User: How does a binder grip a surface where greasy side chains lie beside a cluster of carboxylates? The target is a bacterial SgcJ/EcaC family oxidoreductase, and the binder is a nanobody, numbered sequentially rather than by an antibody scheme.

Target: MAVEKLYDDAWNQGDAGMLSSFFTPDAVIINPHGEVVEGRDEFKDLMGSLFLSRFKGSIHESKILRIHFLQGGVAVVDGEATVTEMSEQGDRSVTVVRFTDVMVKDSGRWLISDTRAYVFAPNQQS

Starting nanobody: QVQLQESGGGLVQAGGSLRLSCAASGSTRLIFIMGWYRQAPGKEREFVAGITRRGITNYADSVKGRFTISRDNAKNTVYLQMNSLKPEDTAVYYCAVSLDFFGTTPSRSEESWNYWGQGTQVTVSS

In silico complex, binder last:
């Protein structure tokens, strides 16, 4: 699957239209804190705003860890995303998040129907 | 588009209290973080307080313990209860909202805030 590379390219170009096109129209996206974005159009609006603010100039890199094909043109994909941000002062920030995508094949194309982003529980520091 | 309308400003004596309100209208589904900034004459605009949809708050040190931020998610409205007011609190107070779906705490950086109100004057006399 090359969708993760194309997704990274779209993010790194700040192209919310292209980025959102990898999702089904009724996709559901849940972040690690339980906030929910519903639908391709809402995600496009969200990312368009973020590419002009917090994520301006950010770099997204995804790594696929596992693909589990189910019957009926469905796949479950586990991965890890790394987002690198640069402040105006030149400070570098790196965020790593895990994700699981449910993907559906539609007219020969794999689209994300659901994405769940998460982090593992923090370790106790002593 | 999001429109923000502040209210509740005015003239108050030192030691007094005021409650600011800001109602958001328009495309409010993606408003994840709401907050307040202020600008005194001849000074740069500064962060006062912010609150996430889930109730996580951040306060400027100069107002901590005196000001309380709260929000009503159903009404898309943020409040700032200002107690023990000082002449130094005199400023135009601006409501702001952020579409930062990924933010865990309200940012102090102006660049993270996507929409701003017109401001309401608070004047604290000695």
């Amino acid at each position: 699957m090359a969708v993760e590379k194309l997704y990274d390219d779209a993010w790194n170009q700040g192209d919310a239209g292209m980025l959102s096109s990898f999702f089904t129209p009724d996709a559901v996206i849940i972040n690690p804190h339980g906030e929910v974005v519903e639908g391709r159009d809402e995600f496009k609006d969200l990312m368009g705003s973020l590419f002009l603010s917090r994520f301006k100039g950010s770099i997204h890199e995804s790594k696929i860890l596992r693909i589990h094909f189910l019957q009926g043109g469905v796949a479950v994909v586990d991965g890890e995303a790394t987002v690198t941000e640069m402040s105006e002062q030149g400070d570098r920030s790196v965020t790593v998040v895990r994700f699981t995508d449910v993907m559906v094949k539609d007219s020969g194309r794999w689209l994300i129907s659901d994405t769940r982003a998460y982090v593992f529980a923090p370790n106790q520091q002593s | 588009q999001v429109q923000l309308q502040e209210s509740g400003g005015g003239l108050v004596q030192a030691g007094g209290s005021l409650r600011l309100s800001c109602a958001a209208s328009g495309s409010t589904r993606l408003i994840f973080i709401m907050g307040w900034y202020r600008q005194a004459p001849g000074k740069e605009r500064e962060f006062v307080a912010g609150i996430t949809r889930r109730g996580i708050t951040n306060y400027a040190d100069s107002v901590k313990g005196r000001f309380t931020i709260s929000r009503d998610n159903a009404k898309n409205t943020v409040y700032l209860q200002m107690n023990s007011l000082k002449p130094e609190d005199t400023a135009v107070y601006y409501c702001a909202v952020s579409l930062d779906f990924f933010g865990t705490t309200p940012s102090r950086s102006e660049e993270s805030w996507n929409y701003w109100g017109q401001g309401t004057q608070v004047t604290v006399s000695s």

Advisor: It has to cover nonpolar surface without stranding charged groups. The target offers acidic E35, E38 and E42, a hydrophobic stretch of helix at L46, M47 and L50, and loops bearing H33, S53, R54 and F55. All structures and binding effects here are computed predictions, with no experimental measurement behind them.

User: What does L99A do in the binder's CDR3?

Advisor: It is predicted to be neutral, so the baseline stays. Leucine and alanine both only graze target L46, S49 and L50, suggesting that bulk here adds little.

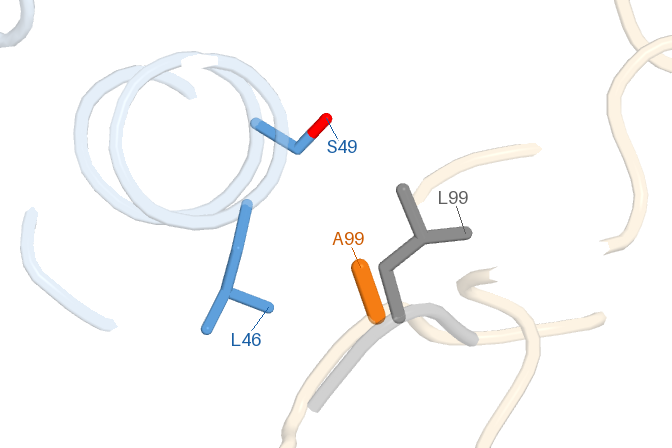
L99A near target L46 and S49, with the old side chain gray, the new one orange and target residues blue. Throughout, dashed lines are the polar contacts of just the one model drawn; the text counts only contacts that most of the models share.

User: What about R54Y/F102L, in CDR2 and CDR3?

Advisor: The pair is predicted to impair binding severely. In the baseline, binder R54 hydrogen-bonds to the backbone of target H33, and binder F102 rests against target M47, L50 and F55. The variant has no reliable pose, and either swap could be responsible.

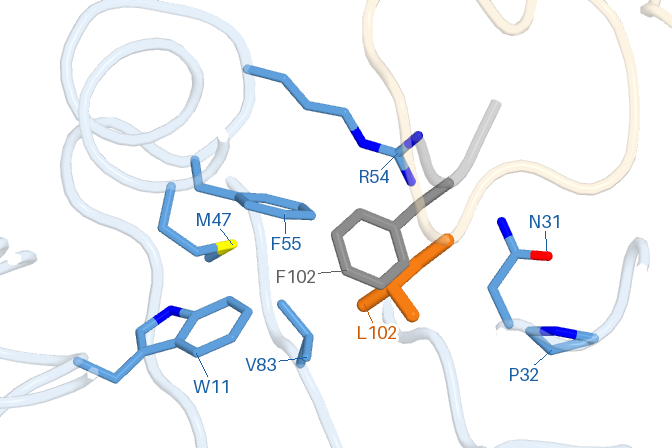
F102L with target residues including M47, R54 and F55.

User: And D100E/F101N in CDR3?

Advisor: These are predicted to be highly damaging, leaving no dependable pose. Binder D100 normally forms a salt bridge with target R54, while F101 spreads across target I29, N31, E35, V36, V37 and L46. A small polar asparagine probably cannot replace that ring, though the longer acid may also contribute.

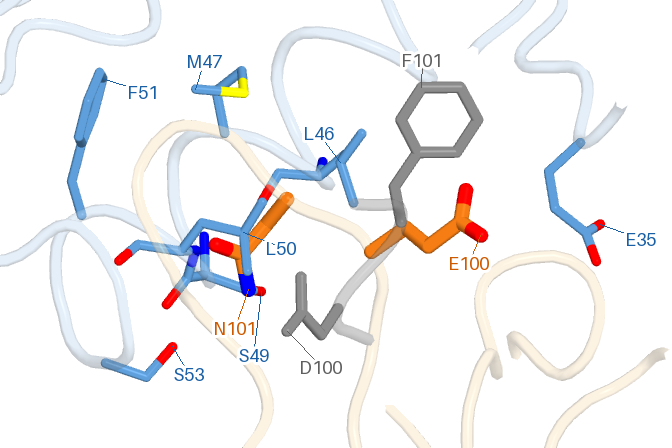
D100E/F101N laid onto the baseline pose, with target residues including E35, L46 and L50.

User: How does R53Y/R54E fare in CDR2?

Advisor: Predicted binding is greatly diminished, and the placement becomes uncertain. The swaps remove binder R53's salt bridge to target E35 and the arginine that meets target H33. Adding an acid near E35 could be repulsive, but the effects are not separated.

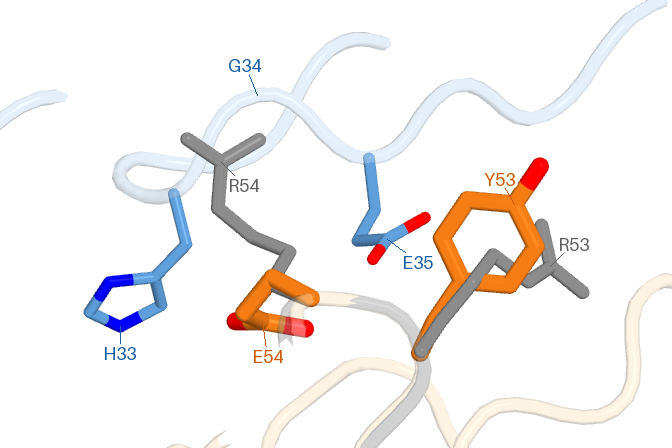
R53Y/R54E laid onto the baseline pose, beside target H33, G34 and E35.

User: What happens with R29I in CDR1?

Advisor: Alone, it is predicted to be strongly deleterious, with no trustworthy pose. Binder R29 pairs with target E38 and E42 and hydrogen-bonds to the backbone of V36. An isoleucine side chain can do neither, which likely explains the loss.

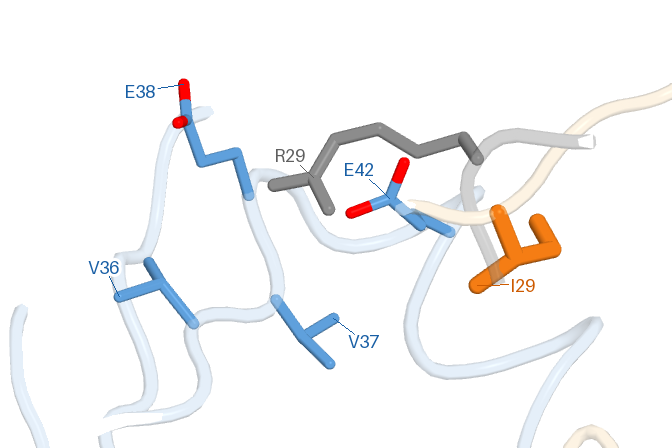
R29I laid onto the baseline pose, near target V36, E38 and E42.

User: And T104D/E111H in CDR3?

Advisor: This design is predicted to improve binding and becomes the baseline. Binder T104 simply lies against target H33, whereas D104 adds a hydrogen bond to it. Binder E111 sits near the like-charged target E88, whereas H111 drops that charge and leans on target S53. The new bond, the relieved repulsion or both could account for the gain.

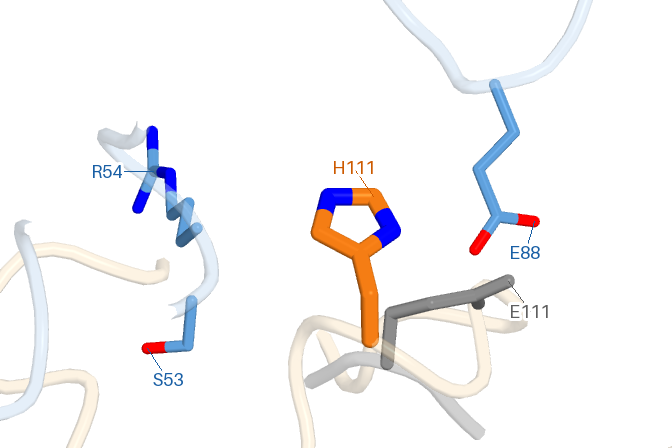
E111H with target S53, R54 and E88.

User: What does S112N do in the same loop?

Advisor: It is predicted to boost binding and is carried forward. The serine hardly reaches target S53 and R54, but the longer asparagine settles against that arginine. Binder H111 also gains a hydrogen bond to the backbone of target S53, so the two loops appear to fit more closely.

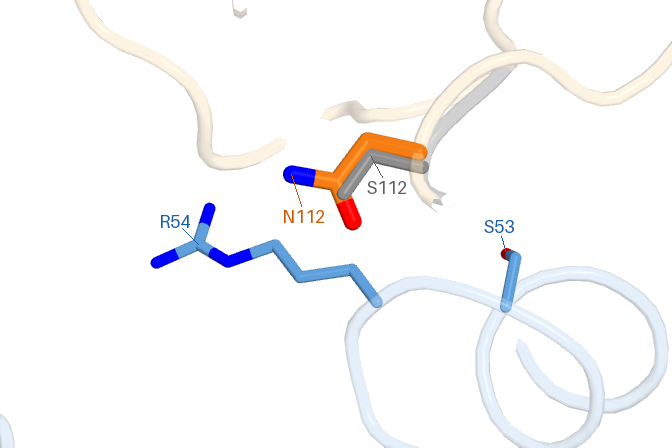
S112N beside target S53 and R54.

User: What about G103A/S109R, also in CDR3?

Advisor: Together they are predicted to be beneficial, and both join the baseline. Binder position 103 skims target H33 and R54 before and after, while 109 trades a glancing contact with target E88 for one with M86. Binder D100 now also meets target L50. Alanine might steady the loop, but these contacts do not clearly explain the gain.

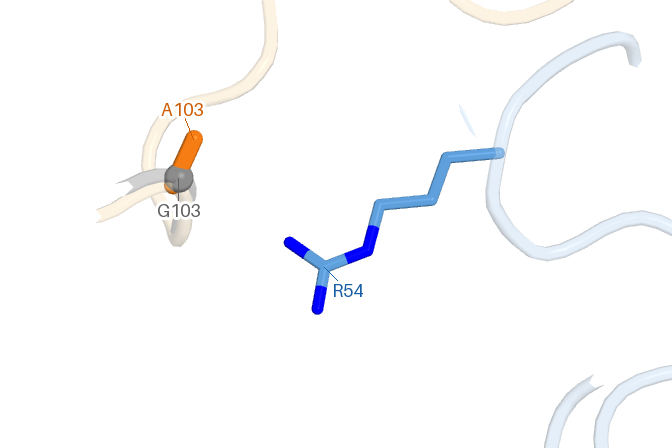
G103A near target R54.

User: How about F32L/R108W, in CDR1 and CDR3?

Advisor: A large drop in binding is predicted, so the pair is deleterious. Binder F32 lies against target E35 in the baseline, and R108 has no lasting target contact. Without a credible pose, the lost ring and the added bulk both remain suspects.

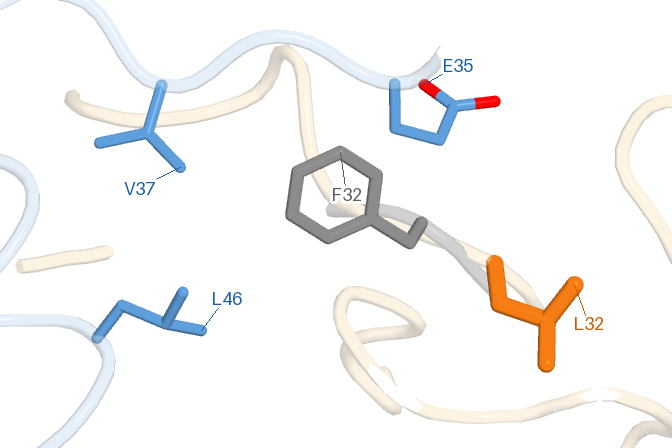
F32L with target E35, V37 and L46.

User: And F102L/R108N in CDR3?

Advisor: This pair is predicted to diminish binding sharply. Binder L102 keeps target F55 but lets go of M47 and L50, and neighboring D100 and F101 lose some packing. Position 108 stays off the target. The smaller side chain at 102 probably underfills the hydrophobic patch, although it is not tested alone.

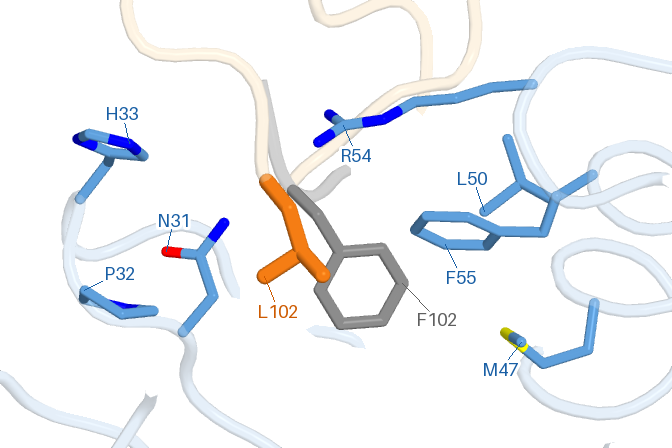
F102L among target residues including M47, L50 and F55.

User: What does F32H do in CDR1?

Advisor: It is predicted to be very damaging. Histidine lies against target E35 just as phenylalanine does, so the contacts leave the result unexplained. The larger, less polar ring may support the binder's own loops.

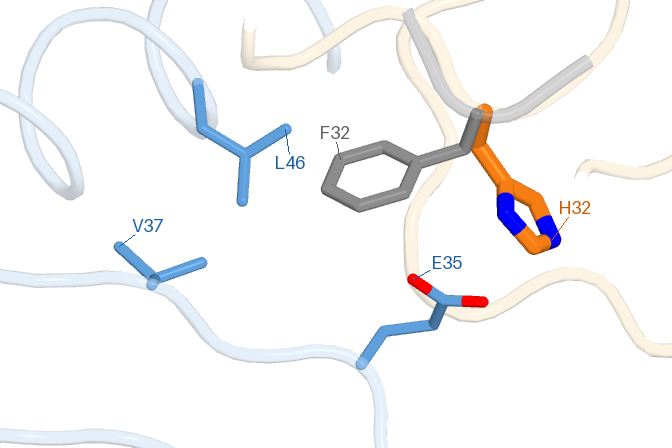
F32H beside target E35, V37 and L46.

User: How does F101L/N114Q fare in CDR3?

Advisor: The design is predicted to impair binding. Binder L101 retains the backbone hydrogen bond to target N31 and still touches E35 and L46, but gives up the packing along I29 to N31, V36 and V37. Binder Q114 preserves the hydrogen bond to target S53, which points to the missing ring as the likelier cause.

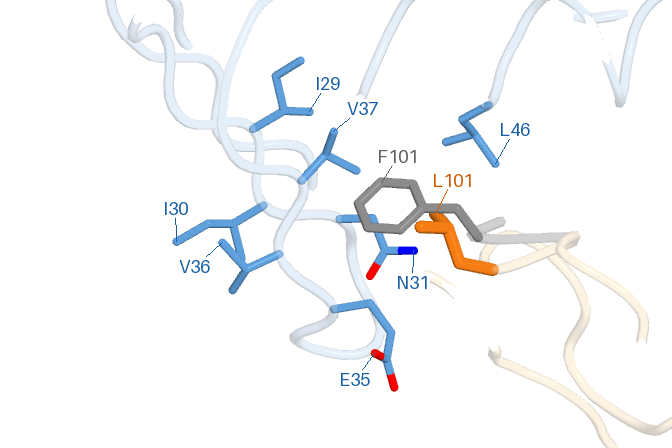
F101L with target residues including I29, N31, V37 and L46.

User: What about R29V in CDR1?

Advisor: Valine is predicted to diminish binding. It touches target E42 and L46, but the salt bridges and the hydrogen bond to target V36 disappear, and binder L30 loses its packing. New contacts, including a salt bridge from binder R54 to target E35, apparently do not compensate. As with isoleucine, a nonpolar side chain seems ill suited to this acidic spot.

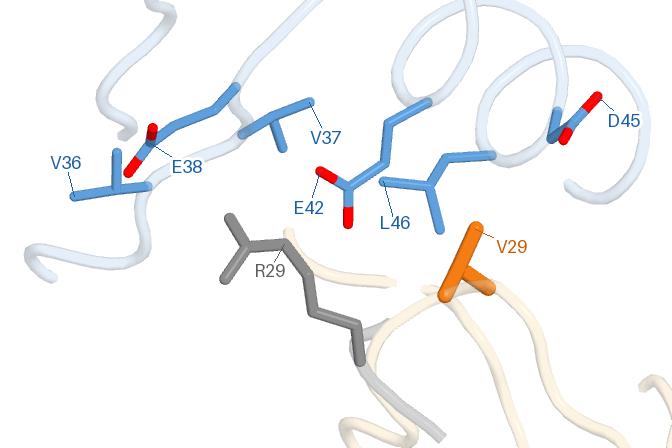
R29V near target V36, E38, E42 and L46.

User: And F32L/D100S, in CDR1 and CDR3?

Advisor: The combination is predicted to be severely deleterious. Binder L32 still meets target E35, but S100 loses both the salt bridge to target R54 and the contact with L50. Binder F101 and F102 also shed some packing. The acid may anchor CDR3, though F32L clouds that reading.

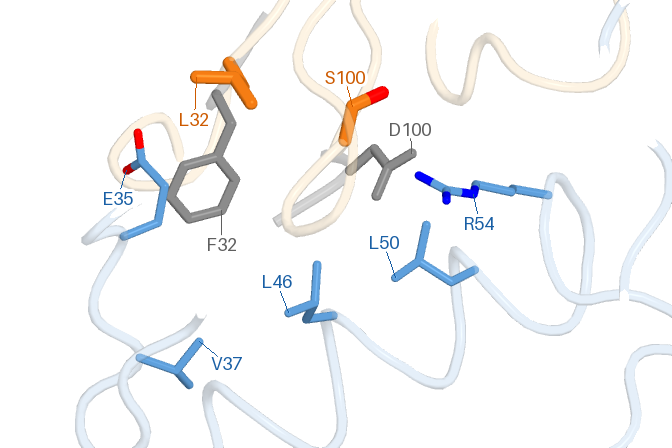
F32L/D100S with target E35, V37, L46, L50 and R54.

User: What happens with F32L/D104E in those same loops?

Advisor: They are predicted to impair binding greatly. Binder L32 stays against target E35, while E104 touches target H33 without aspartate's hydrogen bond, perhaps because it is too long. Every design containing F32L fares badly, as does F32H, so the loss cannot be pinned on position 104.

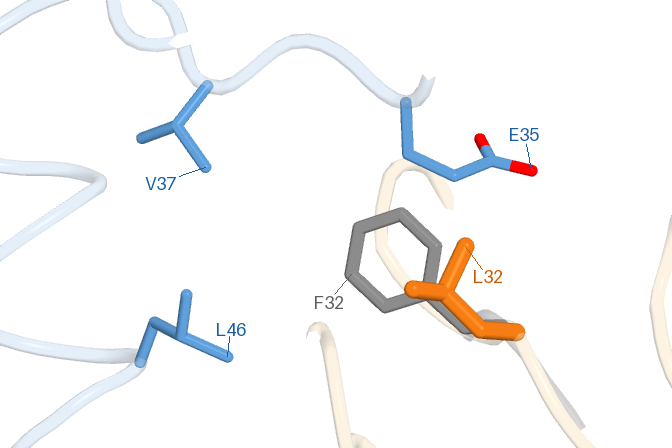
F32L near target E35, V37 and L46.

User: What does R53M do in CDR2?

Advisor: It is predicted to be tolerated, with no clear change, and the baseline is kept. Methionine only brushes target E35, where arginine forms a salt bridge, and binder R29 also loses its bridge to target E38. Those particular charge pairs appear dispensable.

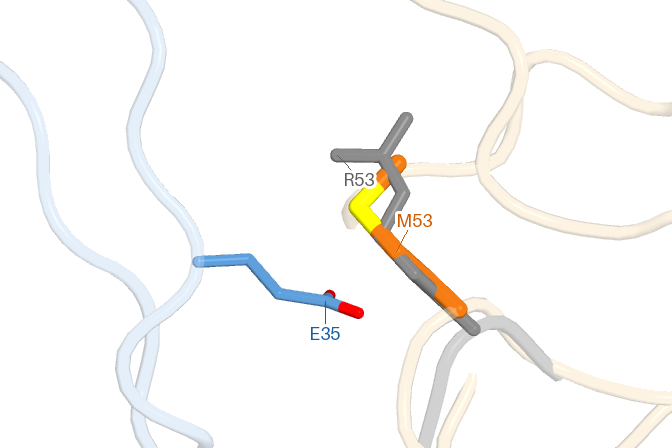
R53M beside target E35.

User: Which design comes out best overall?

Advisor: The one carrying G103A/T104D/S109R/E111H/S112N, all in CDR3. It is predicted to improve binding greatly over the start, and its interface is modelled with confidence.

Final nanobody: QVQLQESGGGLVQAGGSLRLSCAASGSTRLIFIMGWYRQAPGKEREFVAGITRRGITNYADSVKGRFTISRDNAKNTVYLQMNSLKPEDTAVYYCAVSLDFFADTPSRREHNWNYWGQGTQVTVSS

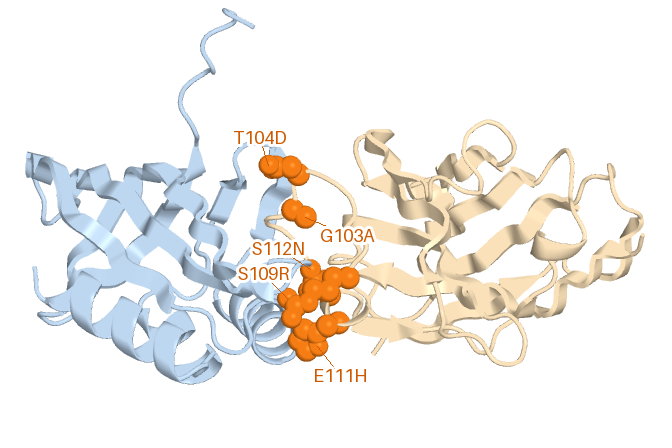
The final complex, with the target pale blue, the binder pale orange and the side chains that differ from the start as orange spheres.

User: So what does this target want from a binder?

Advisor: The predictions favor an aromatic center with well-placed polar groups around it. Binder F101 covers the target's strands and L46, and F102 covers M47, L50 and F55. The evidence for both comes from paired swaps, as it does for keeping D100 opposite target R54 and binder R54 beside target H33. Single swaps support arginine at binder position 29, facing the acids around target E42, and phenylalanine at 32.

At the edges, the predictions favor asparagine at 112 against target R54, along with two pairs: D104 by target H33 with H111 by target S53, and A103 with R109. Binder positions 53 and 99 have some latitude. The changes to avoid are smaller or more polar replacements for the phenylalanines, branched nonpolar residues at 29 and, more tentatively, an acid near target E88.